Shaping a minibinder for ribose-5-phosphate isomerase B

The surface this binder covers is a stretch of beta strands, together with the loops and helix ends around them, on bacterial ribose-5-phosphate isomerase B. It mixes hydrophobic side chains with charged ones. The binder is a helical protein of 87 residues.

Target sequence: MKEEFIYIGSDHGGFSLKQVIKDCLDRKGILYKDVGSDSAEIVRYPTYAEEVALAVSEHRATRGILICSTGIGMSIVANRFKGVRASLCTDSYMGKITRAHNDSNILCLGGKITGELEAVDILENWLTTEFEGGRHTISLGLIEELDCNGK

Starting binder: GHRKLSPEEEEAVLRRYEAEFERLVREAGGDDARIVDAFLDLSIEVKRKYGKPVAYKFFNRVWQKIPLKDKELSRELPLRFYEIQRQ

Modelled complex:
């Protein structure tokens, strides 16, 4: 396992699953920062997505994990940030492939959609799968060109 | 070996080391180097007495709140912790 430093965040819909993910990271000896939210009380998810995405974009974290009810909103916000490749994963194969092919640096999960066992399987594949490079590097280059062309 | 702690025993250990770290931070008087030394020394002790998994939980609870003024030192802390845990 390479040395990681992961930022993790959630809104209220992802709070319970976030605790499961943190326990898994603890058992694996992976360092992380939990940016909130700190409870199951209703909060605005874009604030937490922004903090994690900025940390990854600015290389203050090696990767990020974002959890809301479905994971969709987290991925939408996170992908607004330069260099971020946030992937919503609903099964463990997606966790593997988004690493291998997309060099995903933020994992998004749905706390009301994905059960705890599947989420741990997704996380394990996402943590351990290496980017394959080769032809997939060409696609990443095209994505980076979108950032350079501005909007 | 390290005896497996119940969740309640583990929580008590973690709270005790968090309180000790908070005391050492107050004694450091804003000296970043002393704060880092205190944190790493406690991390070594937690690893020795309770094992690596408990030491990682201690890090994950505490480092988010470490009042370091030096941003470079704050950024380096996870690497220094990893180095100690490999020892």
């Amino acid at each position: 396992m390479k040395e990681e430093f992961i930022y993790i965040g959630s809104d209220h819909g992802g709070f319970s699953l976030k605790q499961v993910i943190k326990d898994c990271l603890d058992r694996k000896g992976i360092l992380y920062k939990d940016v909130g939210s700190d409870s199951a009380e209703i909060v605005r998810y874009p604030t937490y997505a922004e903090e994690v995405a900025l940390a990854v974009s600015e290389h203050r974290a090696t990767r990020g994990i974002l959890i809301c009810s479905t994971g969709i909103g987290m991925s939408i916000v996170a992908n607004r940030f330069k260099g971020v490749r946030a992937s919503l994963c609903t099964d463990s194969y997606m966790g593997k492939i988004t690493r291998a092919h997309n060099d995903s640096n933020i994992l998004c999960l749905g706390g009301k959609i994905t059960g705890e066992l599947e989420a741990v399987d997704i996380l394990e594949n996402w943590l351990t799968t290496e980017f394959e490079g080769g032809r997939h590097t060409i696609s990443l280059g095209l994505i980076e060109e979108l950032d350079c062309n501005g909007k | 070996g390290h005896r497996k702690l119940s969740p309640e025993e583990e929580e008590a250990v973690l709270r005790r080391y968090e309180a000790e770290f908070e005391r050492l931070v107050r004694e450091a008087g804003g000296d970043d180097a002393r704060i880092v030394d205190a944190f790493l020394d406690l991390s070594i002790e937690v690893k020795r007495k309770y094992g690596k998994p408990v030491a990682y939980k201690f890090f994950n609870r505490v480092w988010q709140k470490i009042p370091l003024k030096d941003k470079e030192l704050s950024r380096e802390l996870p690497l220094r912790f990893y180095e100690i845990q490999r020892q």

Every structure and outcome here is a computed prediction, and none has been measured in an experiment.

At the start, the binder's third helix lies along target residues Asp26 and Gly29 through Lys33, while its fourth helix meets target Glu3, Glu4, Phe5 and Leu31. Each mutant is made from the best design so far, the parent sequence, and is compared with it. Residues belong to the binder unless they are marked as the target's.

What happens on changing Asn60 to Gln, in the third helix?

Prediction: The calculation strongly favors this mutant, which becomes the parent sequence. Asn60 hydrogen bonds to target Asp26 and to the backbone of target Ile30 and Tyr32. Gln, one carbon longer, keeps only the bond and packing with target Tyr32, while Tyr56 takes over the other partners. The gain may come from this new division of labor along the helix.

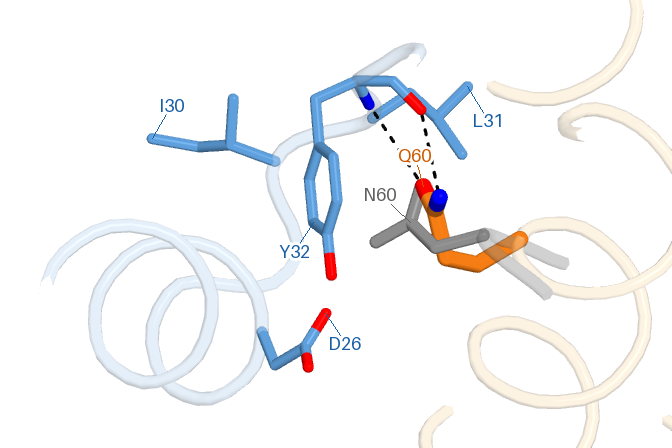
Asn60 to Gln, with the old side chain in gray, the new one in orange, and target Asp26, Ile30, Leu31 and Tyr32 in blue. Dashes in these pictures mark polar contacts in a single prediction; the text counts only contacts that most of the models share.

What about Gln64 to His in the third helix, with Arg75 to Met and Leu79 to Asn in the fourth?

Prediction: These mutations are expected to hurt badly. In the parent sequence, Gln64 bonds to the backbone of target Asp34 and Leu79 rests against target Glu3 and Phe5. The mutant cannot be placed reliably on the target, so its contacts offer no explanation.

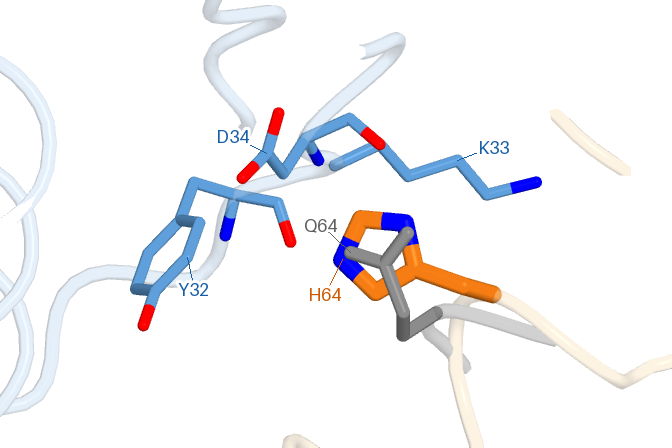
Gln64 to His, overlaid on the parent's pose, beside target Tyr32, Lys33 and Asp34.

How does the binder fare with Tyr56 to Thr, Trp63 to Met, Gln64 to Val and Pro78 to Val?

Prediction: It is strongly disfavored. Thr56 gives up tyrosine's hold on target Asp26 and the adjoining loop, Met63 no longer covers target Leu31 and Tyr32, and the Val64 side chain cannot hydrogen bond. Val78 still meets target Phe5. The losses along the third helix probably add up.

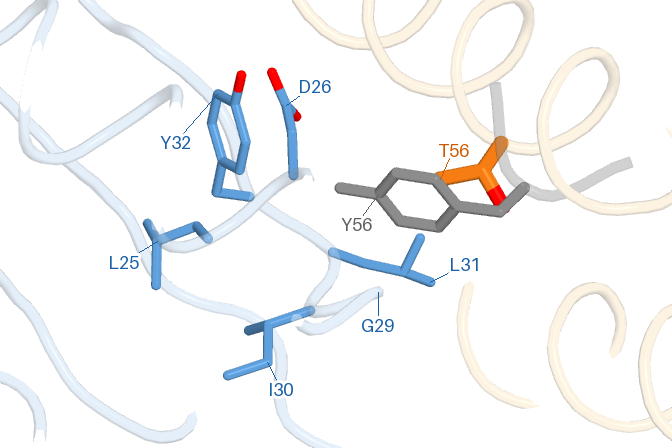
Tyr56 to Thr near target Asp26, Gly29, Ile30 and Leu31.

Does reversing a charge in the fourth helix, Glu72 to Lys, matter?

Prediction: The calculation is largely indifferent, and the parent sequence stays. Neither side chain has a lasting contact with the target, which probably explains why either charge will do.

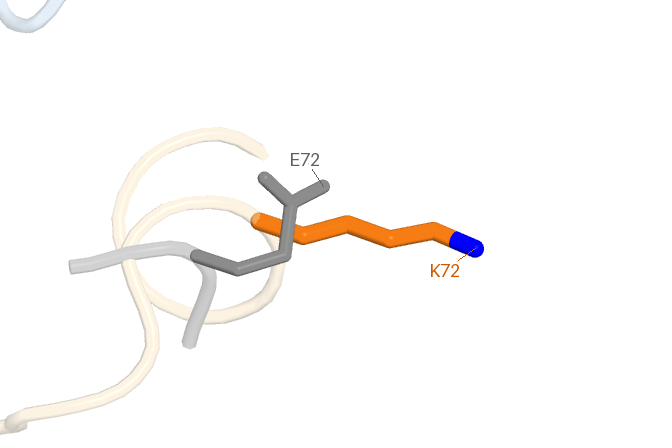
Glu72 to Lys, with no target residue near enough to draw.

What does Tyr56 to Ser do on its own?

Prediction: It is expected to hurt. The tyrosine lies across target Asp26, Gly29, Ile30 and Leu31, hydrogen bonding to the aspartate and the loop backbone. Serine also has a hydroxyl, but it only grazes target Leu31 and seems too short to fill this space.

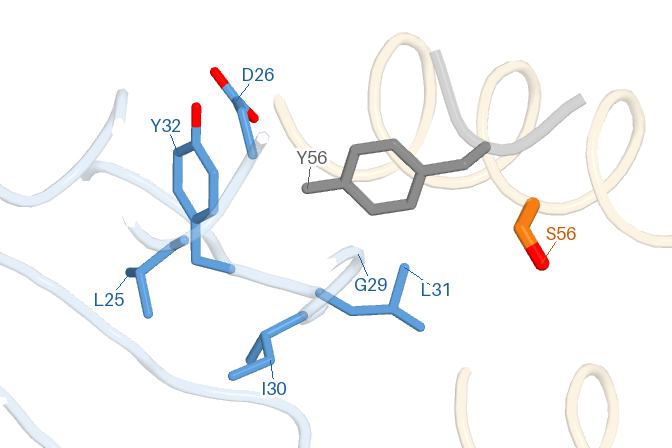
Tyr56 to Ser beside target Asp26 and Gly29 through Tyr32.

What comes of Phe59 to Val, Gln60 to Ile and Pro78 to Val, all branched hydrophobic replacements?

Prediction: The calculation disfavors the set. Val59 nearly loses touch with target Leu31. Ile60 and Val78 both reach that leucine, but isoleucine cannot make glutamine's bond to the backbone of target Tyr32. The added packing apparently does not repay the losses.

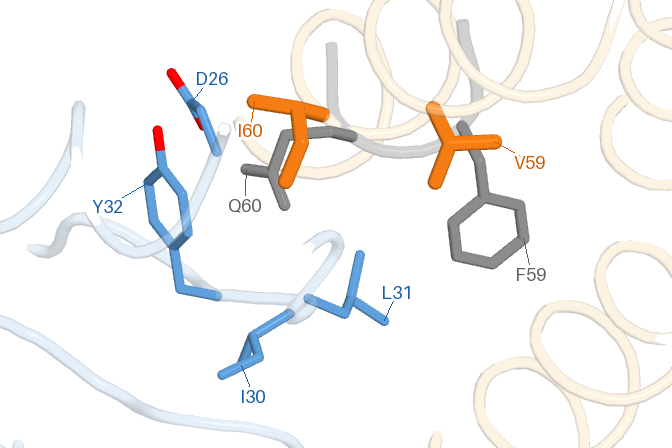
Gln60 to Ile and Phe59 to Val near target Asp26, Ile30, Leu31 and Tyr32.

What if the fourth helix loses a charge through Arg75 to Gln?

Prediction: Little change is expected, and the mutation is not kept. Arg75 only skims target Phe5 and Glu58 through Arg60. Gln settles against target Arg60, a peripheral contact that seems to add little.

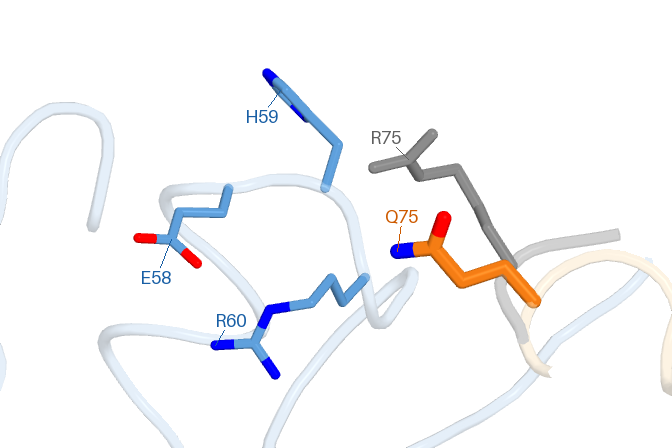
Arg75 to Gln beside target Glu58, His59 and Arg60.

How do Phe59 to Leu, Gln60 to Tyr and Trp63 to Tyr work together?

Prediction: They are heavily disfavored. No dependable binding pose emerges. The original residues all sit on the strand carrying target Leu31 and Tyr32, so reshaping them together may spoil the central fit.

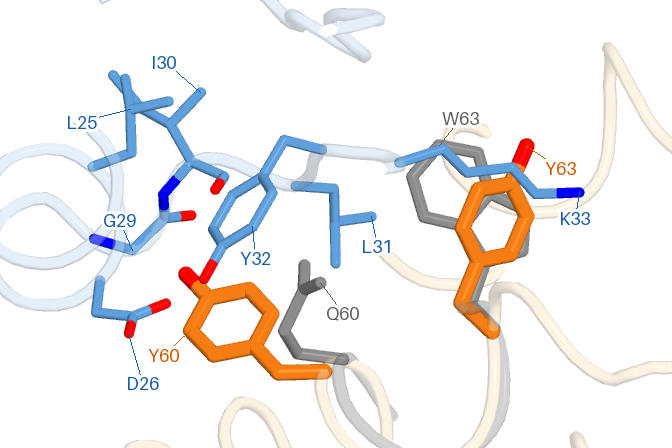
Trp63 to Tyr and Gln60 to Tyr, overlaid on the parent's pose, near target Leu31, Tyr32 and Lys33.

And Tyr56 to Val with Phe59 to Leu, plus Arg86 to Lys near the binder's end?

Prediction: This mutant is expected to hurt a great deal. Its position on the target is uncertain. The mutations remove aromatic rings from target Leu31 and alter the salt bridge partner of target Glu3, but their effects cannot be separated.

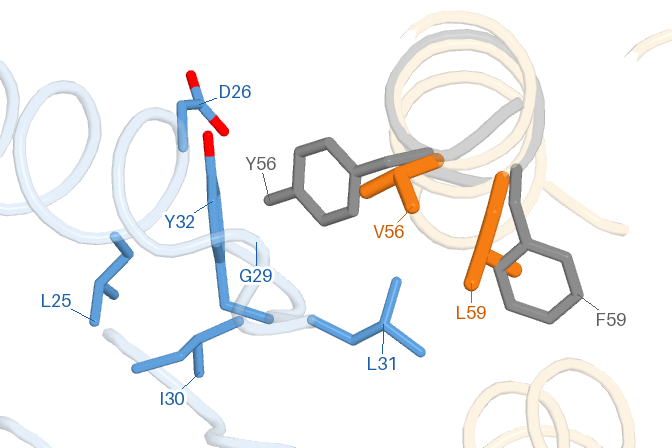
Tyr56 to Val and Phe59 to Leu, overlaid on the parent's pose, near target Asp26 and Gly29 through Tyr32.

What follows from Phe39 to Leu and Arg48 to Lys in the second helix, Ala55 to Val in the third and Leu79 to Glu in the fourth?

Prediction: The combination is expected to help, and all four mutations enter the parent sequence. The contacts do not explain why. Positions 39, 48 and 55 have no stable target contact before or after, and Glu79 gives up leucine's packing against target Glu3 and Phe5.

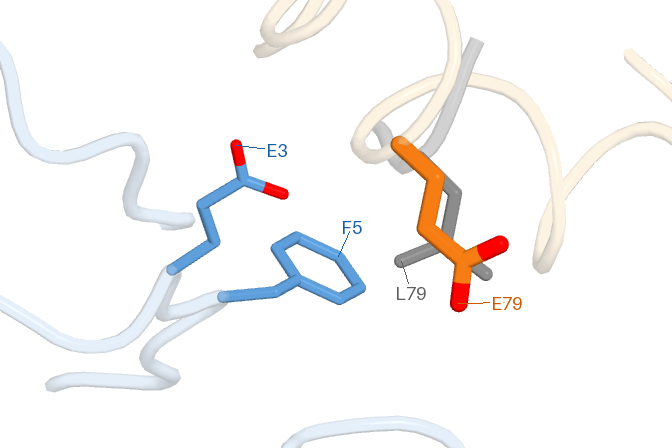
Leu79 to Glu beside target Glu3 and Phe5.

What is the effect of Gln64 to Arg, at the end of the third helix?

Prediction: The calculation strongly disfavors it. Arginine keeps the bond to the backbone of target Asp34 but loses the packing there and on target Lys33. The binder shifts, and Tyr56 trades its bonds to target Asp26 and Ile30 for one to target Glu3. A long, positive side chain may be hard to accommodate beside the target's lysine.

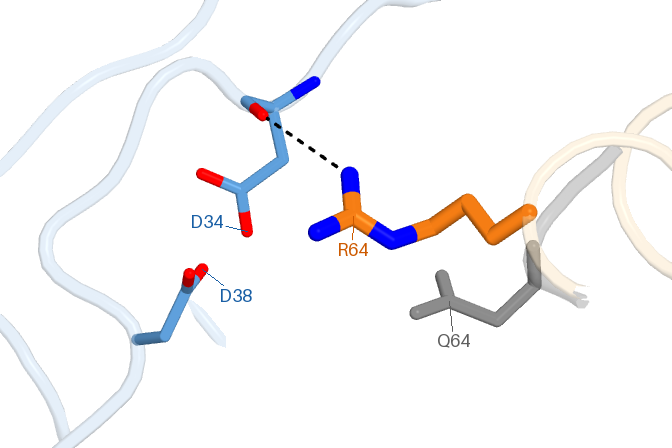
Gln64 to Arg, with the parent overlaid on the new pose, near target Asp34 and Asp38.

What about Gln64 to Asn, along with Glu72 to Lys and, in the first helix, Val25 to Phe?

Prediction: This mutant is favored and becomes the parent sequence. The shorter amide keeps the bond to the backbone of target Asp34. The backbone of Ile66 now bonds to target Lys33, and Lys71 lies against target Glu58 and Arg60. Neither Phe25 nor Lys72 holds a target contact. A closer fit around Asn64 is plausible, though no single mutation can be credited.

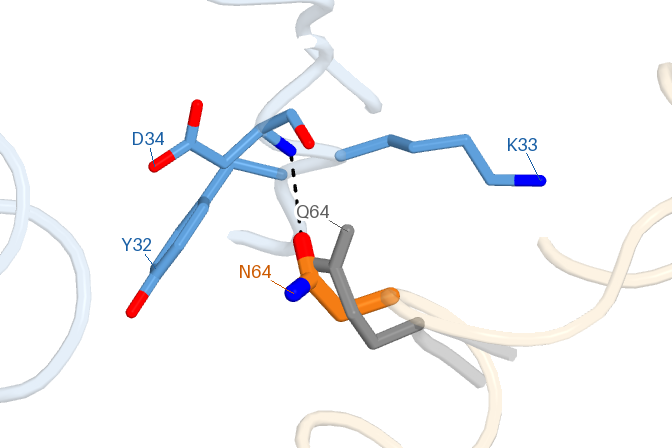
Gln64 to Asn beside target Tyr32, Lys33 and Asp34.

How does the design respond to Gln60 to Met, Trp63 to Phe and Ser74 to Gln?

Prediction: The trio is expected to hurt considerably. Trp63 spans target Phe5, Tyr7 and Leu31 through Lys33, whereas the smaller ring reaches only target Phe5. Met60 loses the backbone bond to target Tyr32, and Gln74 leaves target Arg60. The Ile66 bond and a salt bridge from Lys71 to target Glu58 also go, suggesting a looser fit overall.

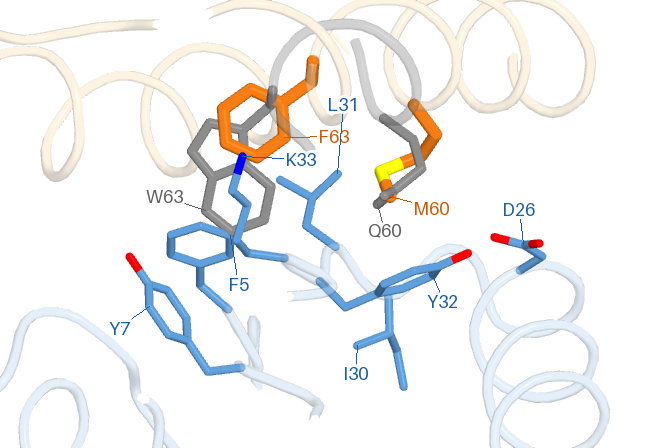
Trp63 to Phe and Gln60 to Met near target Phe5, Tyr7, Leu31, Tyr32 and Lys33.

What if the fourth helix takes Ser74 to Thr, Phe81 to Ser, Tyr82 to Gln and Arg86 to Gln?

Prediction: The result is strongly disfavored. Thr74 still meets target Arg60, but Ser81 scarcely reaches target Leu31, Gln82 loses the bond to that leucine's backbone, and Gln86 drops the salt bridge to target Glu3. Lost hydrophobic cover and lost polar pairing could both contribute.

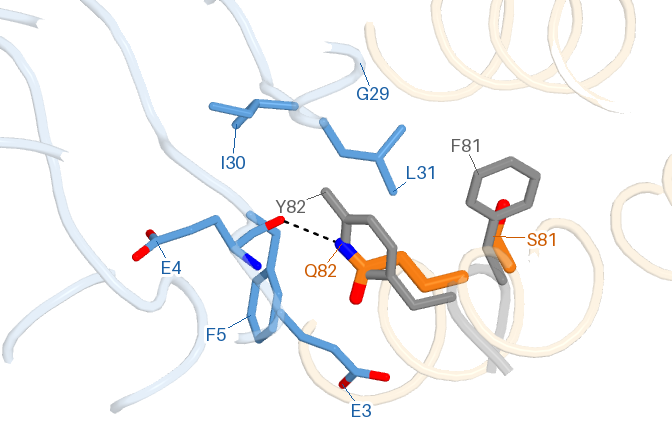
Tyr82 to Gln and Phe81 to Ser near target Glu3, Glu4, Phe5 and Leu31.

Where do Tyr56 to Gln, Gln60 to Met, Asn64 to Arg and Lys71 to Tyr lead?

Prediction: The calculation disfavors them by a wide margin. Gln56 replaces tyrosine's broad contact with a bond to the backbone of target Gly29. Met60 and Arg64 touch the target strand without bonding to its backbone, and Tyr71 cannot form a salt bridge with target Glu58. Touching the same surface appears to be a poor substitute for these interactions.

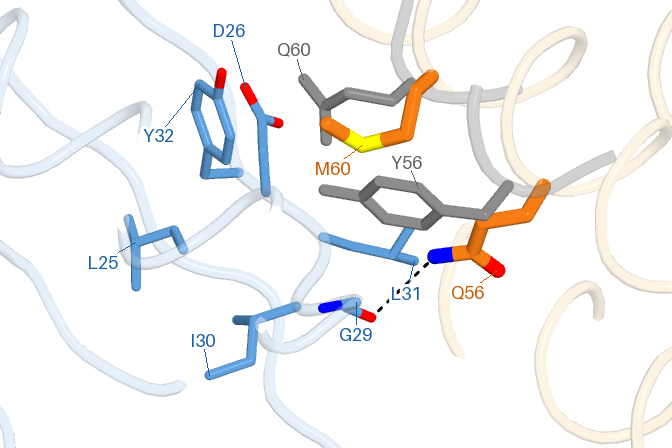
Tyr56 to Gln and Gln60 to Met beside target Asp26 and Gly29 through Tyr32.

What happens with Tyr56 to Leu, Gln60 to Trp, Asn64 to Asp and Tyr82 to Phe?

Prediction: They are expected to hurt severely. The mutant has no trustworthy pose to inspect. Each replaced side chain hydrogen bonds to the target's backbone in the parent sequence, so disrupting those bonds is one possible cause.

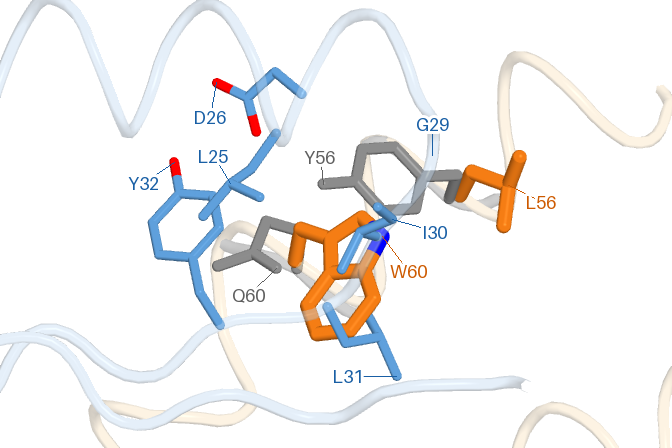
Tyr56 to Leu and Gln60 to Trp, overlaid on the parent's pose, near target Asp26 and Gly29 through Tyr32.

And if Tyr56 to Leu comes with Lys71 to Pro and Arg75 to Lys?

Prediction: The outcome is about even, so the parent sequence stays. Leu56 loses tyrosine's hydrogen bonds but still rests on target Gly29 and Leu31. Pro71 gives up the salt bridge, and Lys75 meets target His59 and Arg60. Hydrophobic bulk at position 56 may be enough here, perhaps aided by new packing from Gln60 and Tyr82.

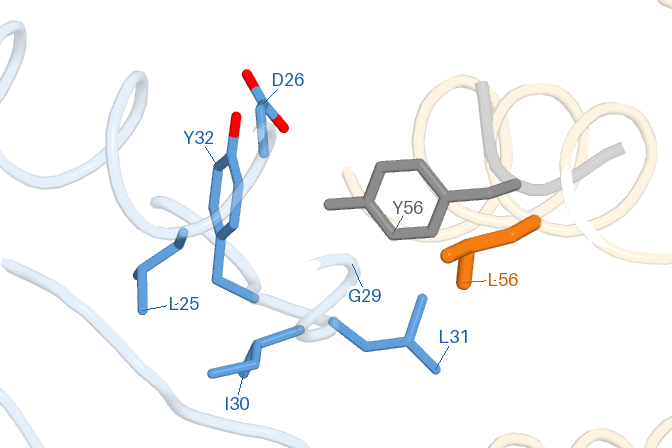
Tyr56 to Leu beside target Asp26, Gly29, Ile30 and Leu31.

How do Phe59 to Leu, Arg75 to Met and Tyr82 to Gly fare?

Prediction: They are strongly disfavored by the calculation. Leu59 stays on target Leu31, while Met75 slips off target Phe5 and His59. Glycine erases the packing and backbone bonds of Tyr82 at target Glu4 and Leu31, and may also weaken the helix. It is the likeliest cause, though it is not tested alone.

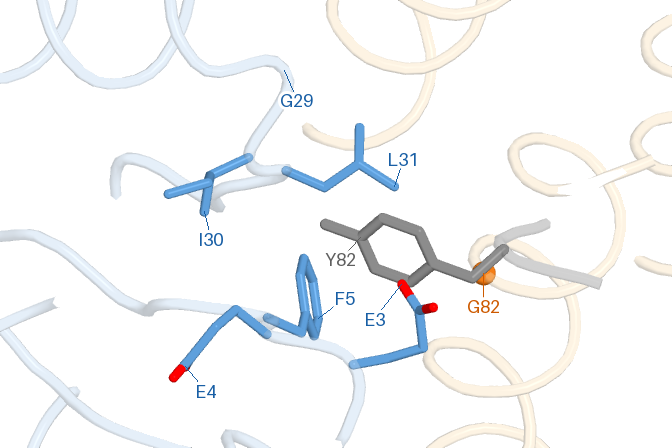
Tyr82 to Gly near target Glu3, Glu4, Phe5 and Leu31.

What does Phe59 to Asp do by itself?

Prediction: It is expected to hurt greatly. Phe59 presses against target Leu31, and with aspartate there the binder finds no reliable pose. Burying a charge against a leucine, in place of a hydrophobic ring, is probably too costly.

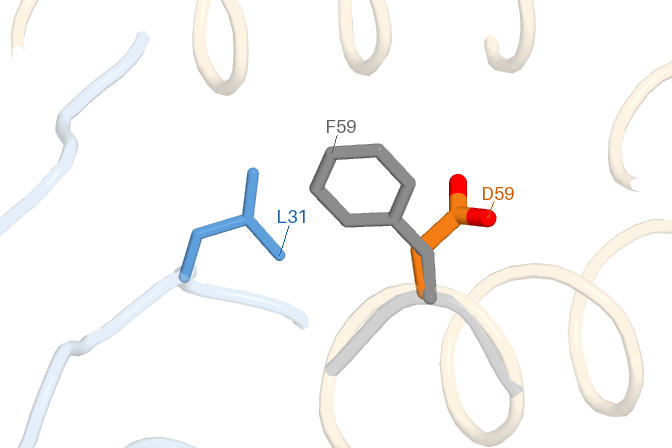
Phe59 to Asp, overlaid on the parent's pose, beside target Leu31.

The best design carries Val25 to Phe, Phe39 to Leu, Arg48 to Lys, Ala55 to Val, Asn60 to Gln, Gln64 to Asn, Glu72 to Lys and Leu79 to Glu. The calculation strongly favors it over the start and models its interface with confidence.

Final binder: GHRKLSPEEEEAVLRRYEAEFERLFREAGGDDARIVDALLDLSIEVKKKYGKPVVYKFFQRVWNKIPLKDKKLSRELPERFYEIQRQ

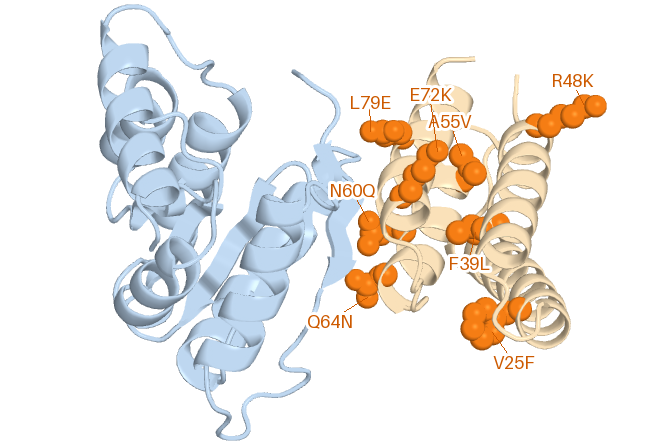
The final complex, with the target in pale blue, the binder in pale orange and side chains that differ from the start as orange spheres.

The predictions favor a binder that covers target Leu31 and Phe5 with large hydrophobic side chains. Tyr56, Phe59, Trp63, Phe81 and Tyr82 surround the leucine, while Trp63 and Pro78 lie on the phenylalanine. Position 56 seems to need bulk, with leucine tolerated in one combination, and position 59 appears to need a nonpolar group. The case for Trp63 and Tyr82 rests on their broad contacts and on mutants with several changes.

Around that core, the predictions favor hydrogen bonds to the target's backbone: Gln60 to target Tyr32, Asn64 to target Asp34, and Tyr82 to target Glu4 and Leu31. Gln in place of Asn at position 60 is the clearest single gain. Arg86 and Lys71 pair with target glutamates at the rim, although positions 71, 72 and 75 show room for variation. The changes to avoid are serine at 56, aspartate at 59, arginine at 64, and combinations that strip aromatic cover and backbone hydrogen bonds from several positions at once.